Engineer: The target is a DUF1488 domain-containing protein from Paraglaciecola.

Target sequence: MNQAIQILDGAVYKEDKQSLEIQALNSGQLIYCYINGADTKTLLSLYANHQFNIEELLETLIENEQMDNEGQIHLHIDQFT

Starting minibinder: MVERVRRRLIRLVGRILSRLEKEGASPEVIRKIRELLARLERIPAQREPIKAIIRDVIDVIQGAYSSSEYQDALSVLRRLRRELDQ

The two are predicted to dock like this:
């Protein structure tokens, strides 16, 4: 049973990326995940209301190695609304 | 396929349990979810036993809470159940 993927609880808005940042671990390797497409308040509300769905999608993407060239995941708020 | 769904479900139910503990849910609800997680970790990856566990988790959550965050968890549980039928 592979339980190497862990989505860390909590999200932080990063002004320089205009995105909500979520951290994940894949076998101890840190992966940064970003959600954009709205202001800080709206992105944090998304996280509060859709955290389980966000985490399920992130786990799926990491399992399938669907990270970009920098090892990051970038999502848009419209994928959750 | 069934094993992948079981693994995703173990992670999801674990997060549900952690959230219930942080929010101070009733000890009875926490105990029921903890037992269901333990069962899920013990059973073989077979469609019907896993679907029965999903149903039991849904029933506990629906019976105890009706907040938007638990509706979020319910939607993922229902999606995983549907995947077992595919």
């Amino acid at each position: 049973m592979n339980q190497a993927i862990q989505i860390l609880d909590g999200a932080v808005y990063k002004e320089d990326k205009q995105s909500l940042e979520i951290q994940a671990l894949n076998s101890g390797q840190l992966i940064y995940c970003y959600i954009n497409g709205a202001d800080t308040k709206t992105l944090l509300s998304l996280y509060a209301n859709h955290q389980f769905n966000i985490e399920e999608l992130l786990e799926t993407l990491i399992e399938n190695e669907q990270m970009d060239n920098e090892g990051q995941i970038h999502l848009h708020i419209d994928q959750f609304t | 396929m069934v094993e992948r769904v079981r693994r995703r479900l173990i992670r999801l139910v674990g997060r549900i349990l952690s959230r219930l503990e942080k929010e101070g849910a009733s000890p009875e609800v926490i105990r029921k979810i903890r037992e269901l997680l333990a069962r899920l970790e013990r059973i073989p990856a077979q469609r019907e036993p896993i679907k029965a566990i999903i149903r039991d988790v849904i029933d506990v959550i629906q019976g105890a809470y009706s907040s938007s965050e638990y509706q979020d968890a319910l939607s993922v549980l229902r999606r995983l159940r549907r995947e077992l039928d595919q």

Analyst: Every structure and binding outcome here is a computed prediction, not a measurement.

Engineer: The first variant combines L12F, R15T and R19A in binder helix 1. All three original residues touch target F52, while R15 also forms salt bridges with target E55 and E59, and R19 hydrogen-bonds to target Q51. Is this likely to harm binding?

Analyst: Yes, likely very harmful. No reliable bound arrangement emerges. Reshaping the surface around target F52 while removing positive charge may be responsible, but no single mutation can be blamed.

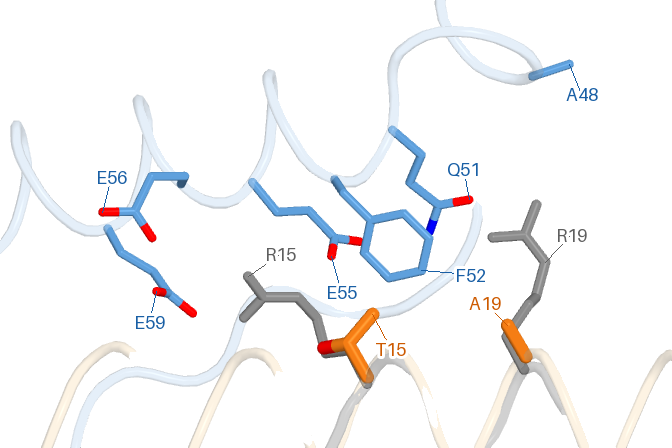
R15T and R19A overlaid on the earlier pose near target Q51, F52, E55 and E59, with old side chains gray, new ones orange and target residues blue. Here and below, any dashes link polar atoms that lie close in one sampled model; the description keeps to bonds found in a majority of the models.

Engineer: K22I replaces a helix 1 lysine paired with target D9. Upgrade or downgrade?

Analyst: A predicted sideways move, so the start remains the working design. Isoleucine finds no lasting contact, suggesting that this salt bridge contributes little.

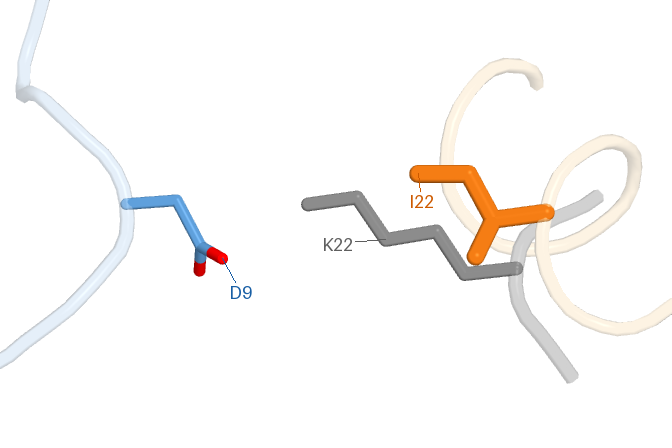
K22I beside target D9.

Engineer: Next come R11H and, in helix 4, S68T and D72E. R11 reaches target E59, E63 and the N2 backbone. S68 hydrogen-bonds to target N49, and D72 nestles against target N49 to N53, hydrogen-bonding to the backbone. What is the net effect?

Analyst: A large predicted loss, with no dependable pose. Glutamate may be too long for the aspartate's backbone bonds, and histidine lacks arginine's reach and steady charge. Their effects aren't separable here.

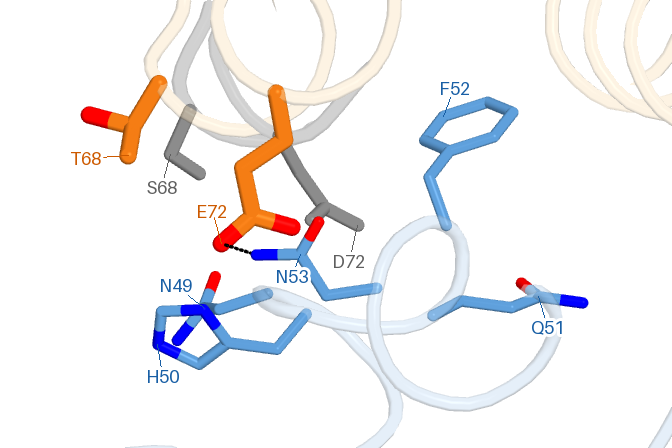
D72E and S68T near target N49 to N53.

Engineer: Predict the consequence of R7E, I10V and L40A. R7 touches target N2 and pairs with target E63, while I10 and L40 make no regular target contact.

Analyst: Probably no change in engagement. E7 gives up the salt bridge but hydrogen-bonds to target N2, and the smaller V10 and A40 remain off the interface.

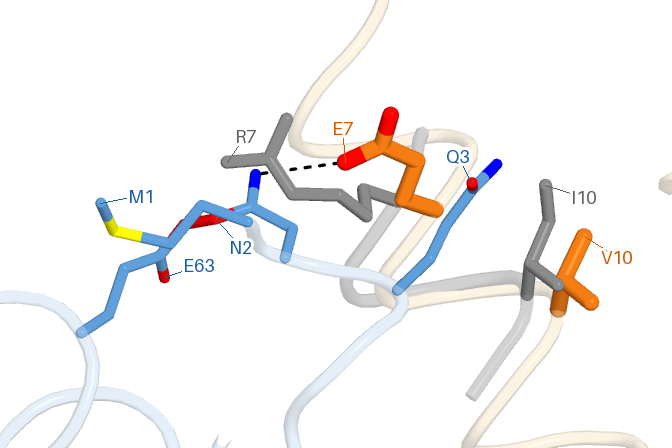
R7E and I10V with target N2 and E63.

Engineer: How does R7M, R11K and A73S fare together? Both arginines pair with target E63, and A73 in helix 4 rests against target F52.

Analyst: Far worse in the prediction, and its placement becomes uncertain. Serine puts a polar hydroxyl against an aromatic ring, which could be costly, though the arginine replacements may contribute.

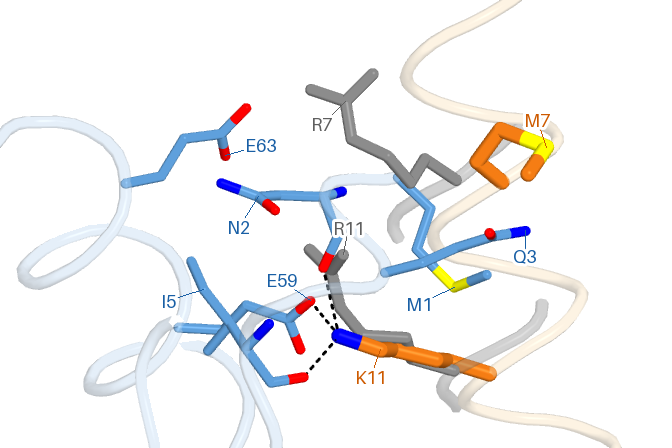
R11K and R7M near target N2, E59 and E63.

Engineer: R7E, R11A and S75G remove those same arginines and a helix 4 hydrogen bond to target N53. They would impair recognition. True?

Analyst: True, modelled recognition suffers badly, with no trustworthy pose. Since R7E was tolerated earlier, suspicion falls on losing R11's charge near target E59, on glycine loosening the helix, or on the combination.

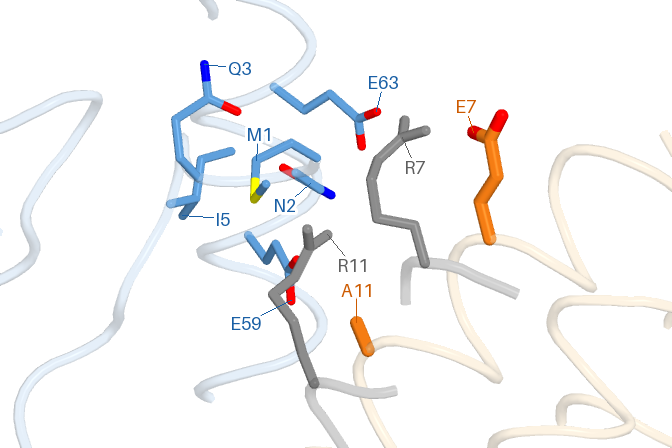
R11A and R7E near target N2, E59 and E63.

Engineer: R79 in helix 4 hydrogen-bonds to target N53. Is R79M likely to hurt?

Analyst: Yes, likely harmful. Methionine lies against target E56 but cannot replace that bond. Binder D72 also loses its backbone hydrogen bond to target N53, and R11 its bridge to target E63. R79 may help steady the surrounding polar network.

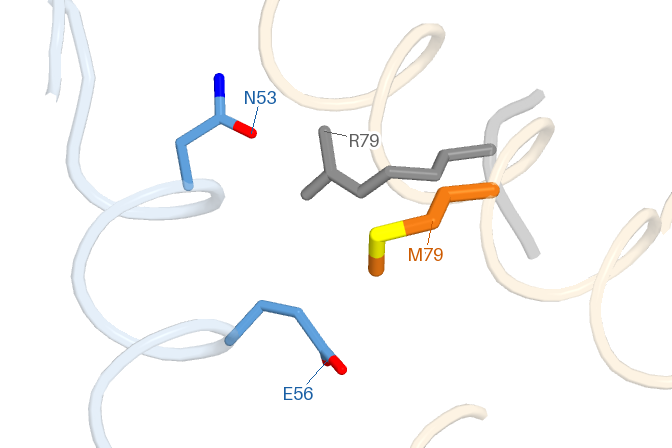
R79M with target N53 and E56.

Engineer: Is R7E alone, replacing the arginine that meets target N2 and E63, an upgrade or a downgrade?

Analyst: Neither, by the prediction. Glutamate now sits near the like charge of target E63 without evident cost, so R7's bridge seems dispensable.

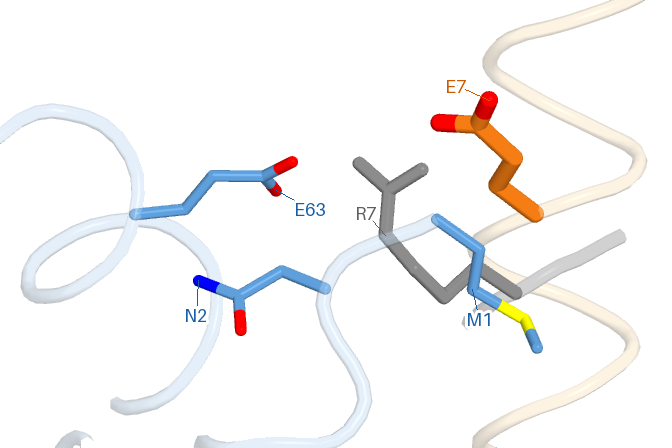
R7E beside target N2 and E63.

Engineer: What is the net effect of R4K, L12V and R19Y? R4 pairs with target E63, L12 and R19 flank target F52, and R19 bonds to target Q51.

Analyst: No net effect is expected. K4 only grazes target N64, V12 skims target F52 and E56, and Y19 brushes target F52. That such loosening is tolerated points toward R15T or the bulkier L12F in the first variant's loss.

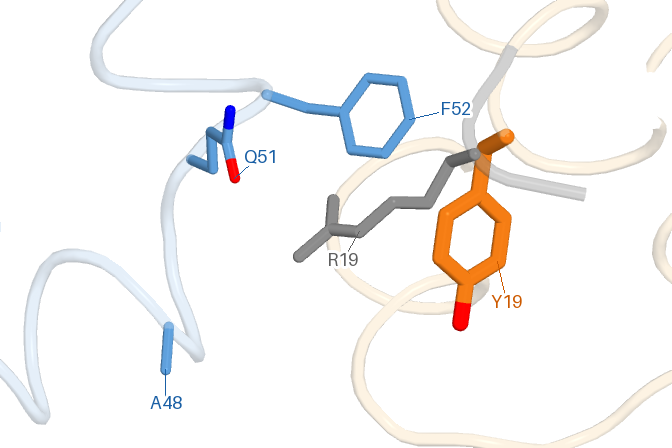
R19Y near target A48, Q51 and F52.

Engineer: Predict the consequence of E3P, R11K and E69D. E3 is off the interface, R11 meets target N2, E59 and E63, and E69 lightly touches target F52.

Analyst: Engagement probably holds steady. P3 and D69 make no lasting contact. K11 keeps the bridge to target E59 and bonds to the target I5 backbone, while binder R8 picks up target T60. A long positive side chain may suffice at 11, making R11K alone an unlikely cause of the earlier loss.

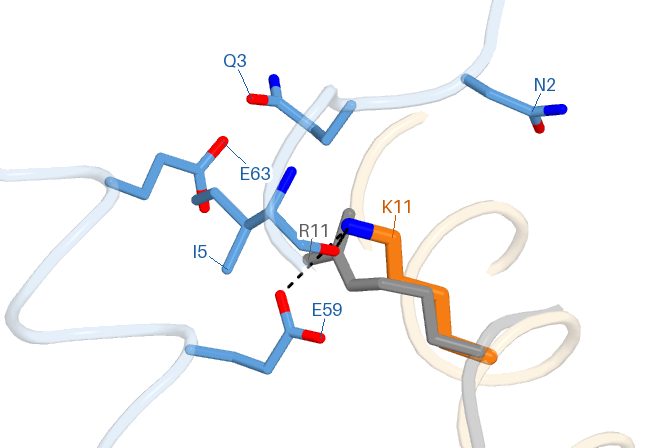
R11K with target Q3, I5, E59 and E63.

Engineer: R15 lies against target F52 and pairs with target E55 and E59. How does R15Y fare against the working design?

Analyst: It is predicted to fare far worse, with no convincing docked position. Arginine offers both a flexible hydrocarbon stem for the ring and a positive tip for the acids. Neither tyrosine nor the earlier threonine supplies that combination, which plausibly explains both losses.

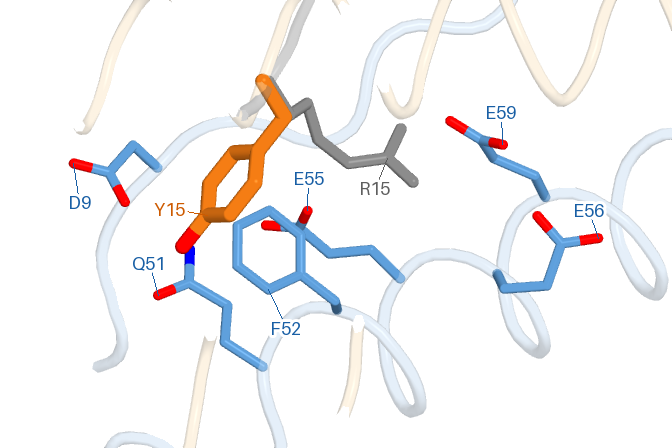
R15Y overlaid on the earlier pose near target D9, F52, E55 and E59.

Engineer: L74V changes a helix 4 residue with no persistent target contact. It would impair recognition. True?

Analyst: Not true; predicted recognition improves, and this becomes the working design. Valine makes no contact either, but binder Y65 now meets target F52 as R15 lets go of it. A shift in helix packing is possible, though the contacts don't establish the cause.

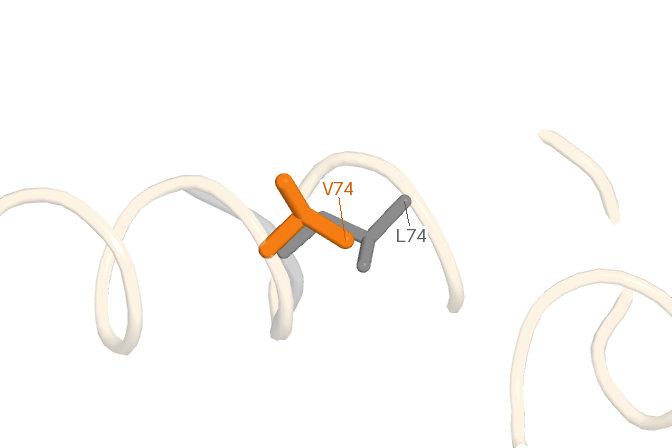
L74V, with no target residue close enough to show.

Engineer: Now add I10V, E69P and R81Y. Only E69 reaches the target, brushing F52. Is that likely to be harmful?

Analyst: No, likely beneficial, and all three join L74V in the working design. P69 grazes target A48, N49 and F52, while V10 and Y81 stay off the interface. Binder R8 gains target T60 and E63, although R15 loses its bridge to target E59 and Y65 leaves target F52. Proline might stiffen the beginning of helix 4 and removes a negative charge near an acidic target, but the credit belongs to the set.

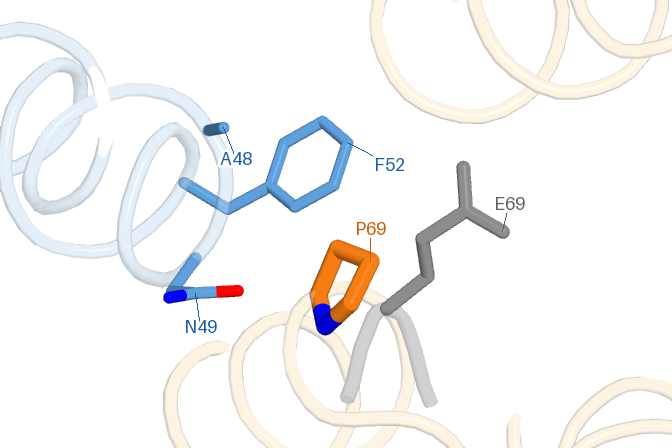
E69P beside target A48, N49 and F52.

Engineer: R4 now makes only glancing contact with target E63. Is R4Q an upgrade or a downgrade?

Analyst: A predicted downgrade. Glutamine also skims target E63, but binder R8 loses its hold on target T60 and E63. Lysine was tolerated here in an earlier combination, so positive charge may help keep this end of helix 1 near the acidic surface.

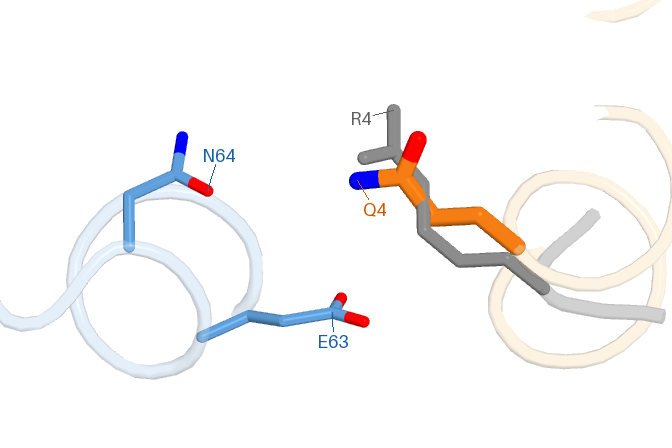
R4Q with target E63 and N64.

Engineer: S68 sits against target N49 and hydrogen-bonds to its backbone. What is the net effect of S68P?

Analyst: None is predicted, so serine stays. Proline keeps the contact without the hydrogen bond. Binder R8 loses target T60 and E63, while R15 regains its bridge to target E59 and D72 bonds to the target Q51 backbone, changes that may cancel.

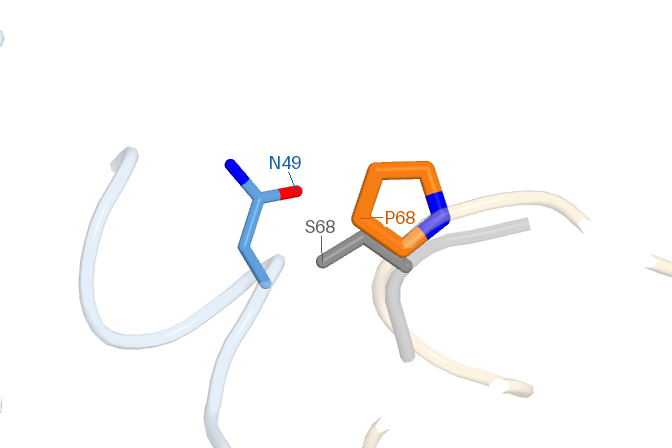
S68P beside target N49.

Engineer: Predict the consequence of I50L in helix 3, where isoleucine has no regular target contact.

Analyst: Probably unchanged engagement. Leucine is similarly sized and hydrophobic, and it too stays off the interface.

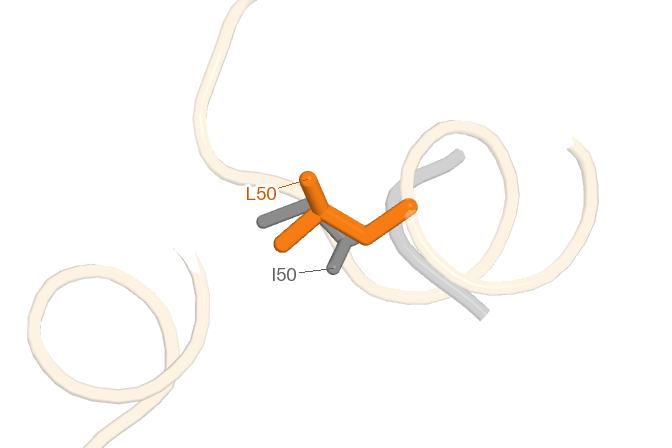
I50L, with no target residue nearby to show.

Engineer: How does I30V fare? I30 in helix 2 is also off the interface.

Analyst: About equally in the prediction, so it isn't kept. Valine stays clear of the target. Binder R15 gains contact with target I7 and S75 loses its bond to target N53, with no apparent net cost.

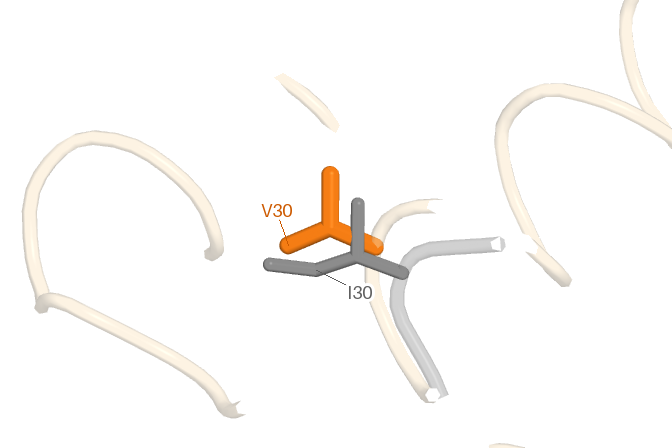
I30V, with no target residue in range to show.

Engineer: Which design is best overall?

Analyst: The one carrying I10V, E69P, L74V and R81Y. It is predicted to bind far better than the start, with a confidently modelled interface.

Final sequence: MVERVRRRLVRLVGRILSRLEKEGASPEVIRKIRELLARLERIPAQREPIKAIIRDVIDVIQGAYSSSPYQDAVSVLRRLYRELDQ

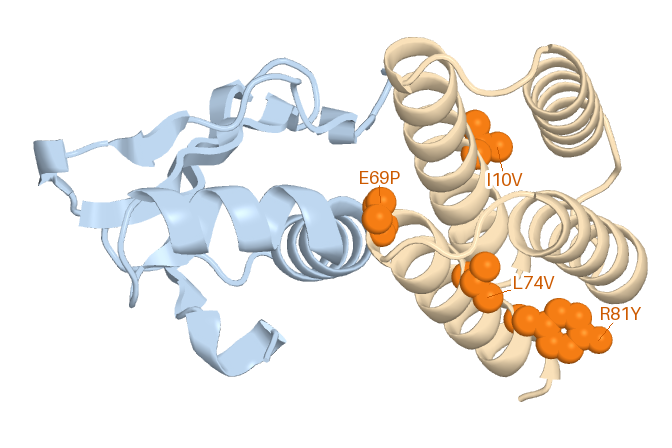
The final complex, with the target pale blue, the binder pale orange and side chains that differ from the start as orange spheres.

Engineer: What does this target want from a binder?

Analyst: The predictions favor a nonpolar cradle for target F52, bordered by positive charge and hydrogen bonds. Binder L12, I16, A73, V76 and the stems of R15 and R19 form the cradle. Arginine at 15, reaching target D9 and E55, has the clearest support. Arginine or lysine suits 11, opposite target E59, and positive charge seems useful at 4, while R8 engages target E56, T60 and E63.

On helix 4, they favor R79 bonding to target N53, helped by S75, and a short aspartate at 72 against the backbone of target F52 and N53. The case for D72, S75 and a small nonpolar residue at 73 rests on contacts and combined mutations.

They argue against uncharged replacements at 4, 15 and 79, and probably 11. The salt bridges from binder R7 and K22 appear optional. The predicted gains come from positions with little or no target contact, so it seems best to preserve the central contacts and vary the residues that support them.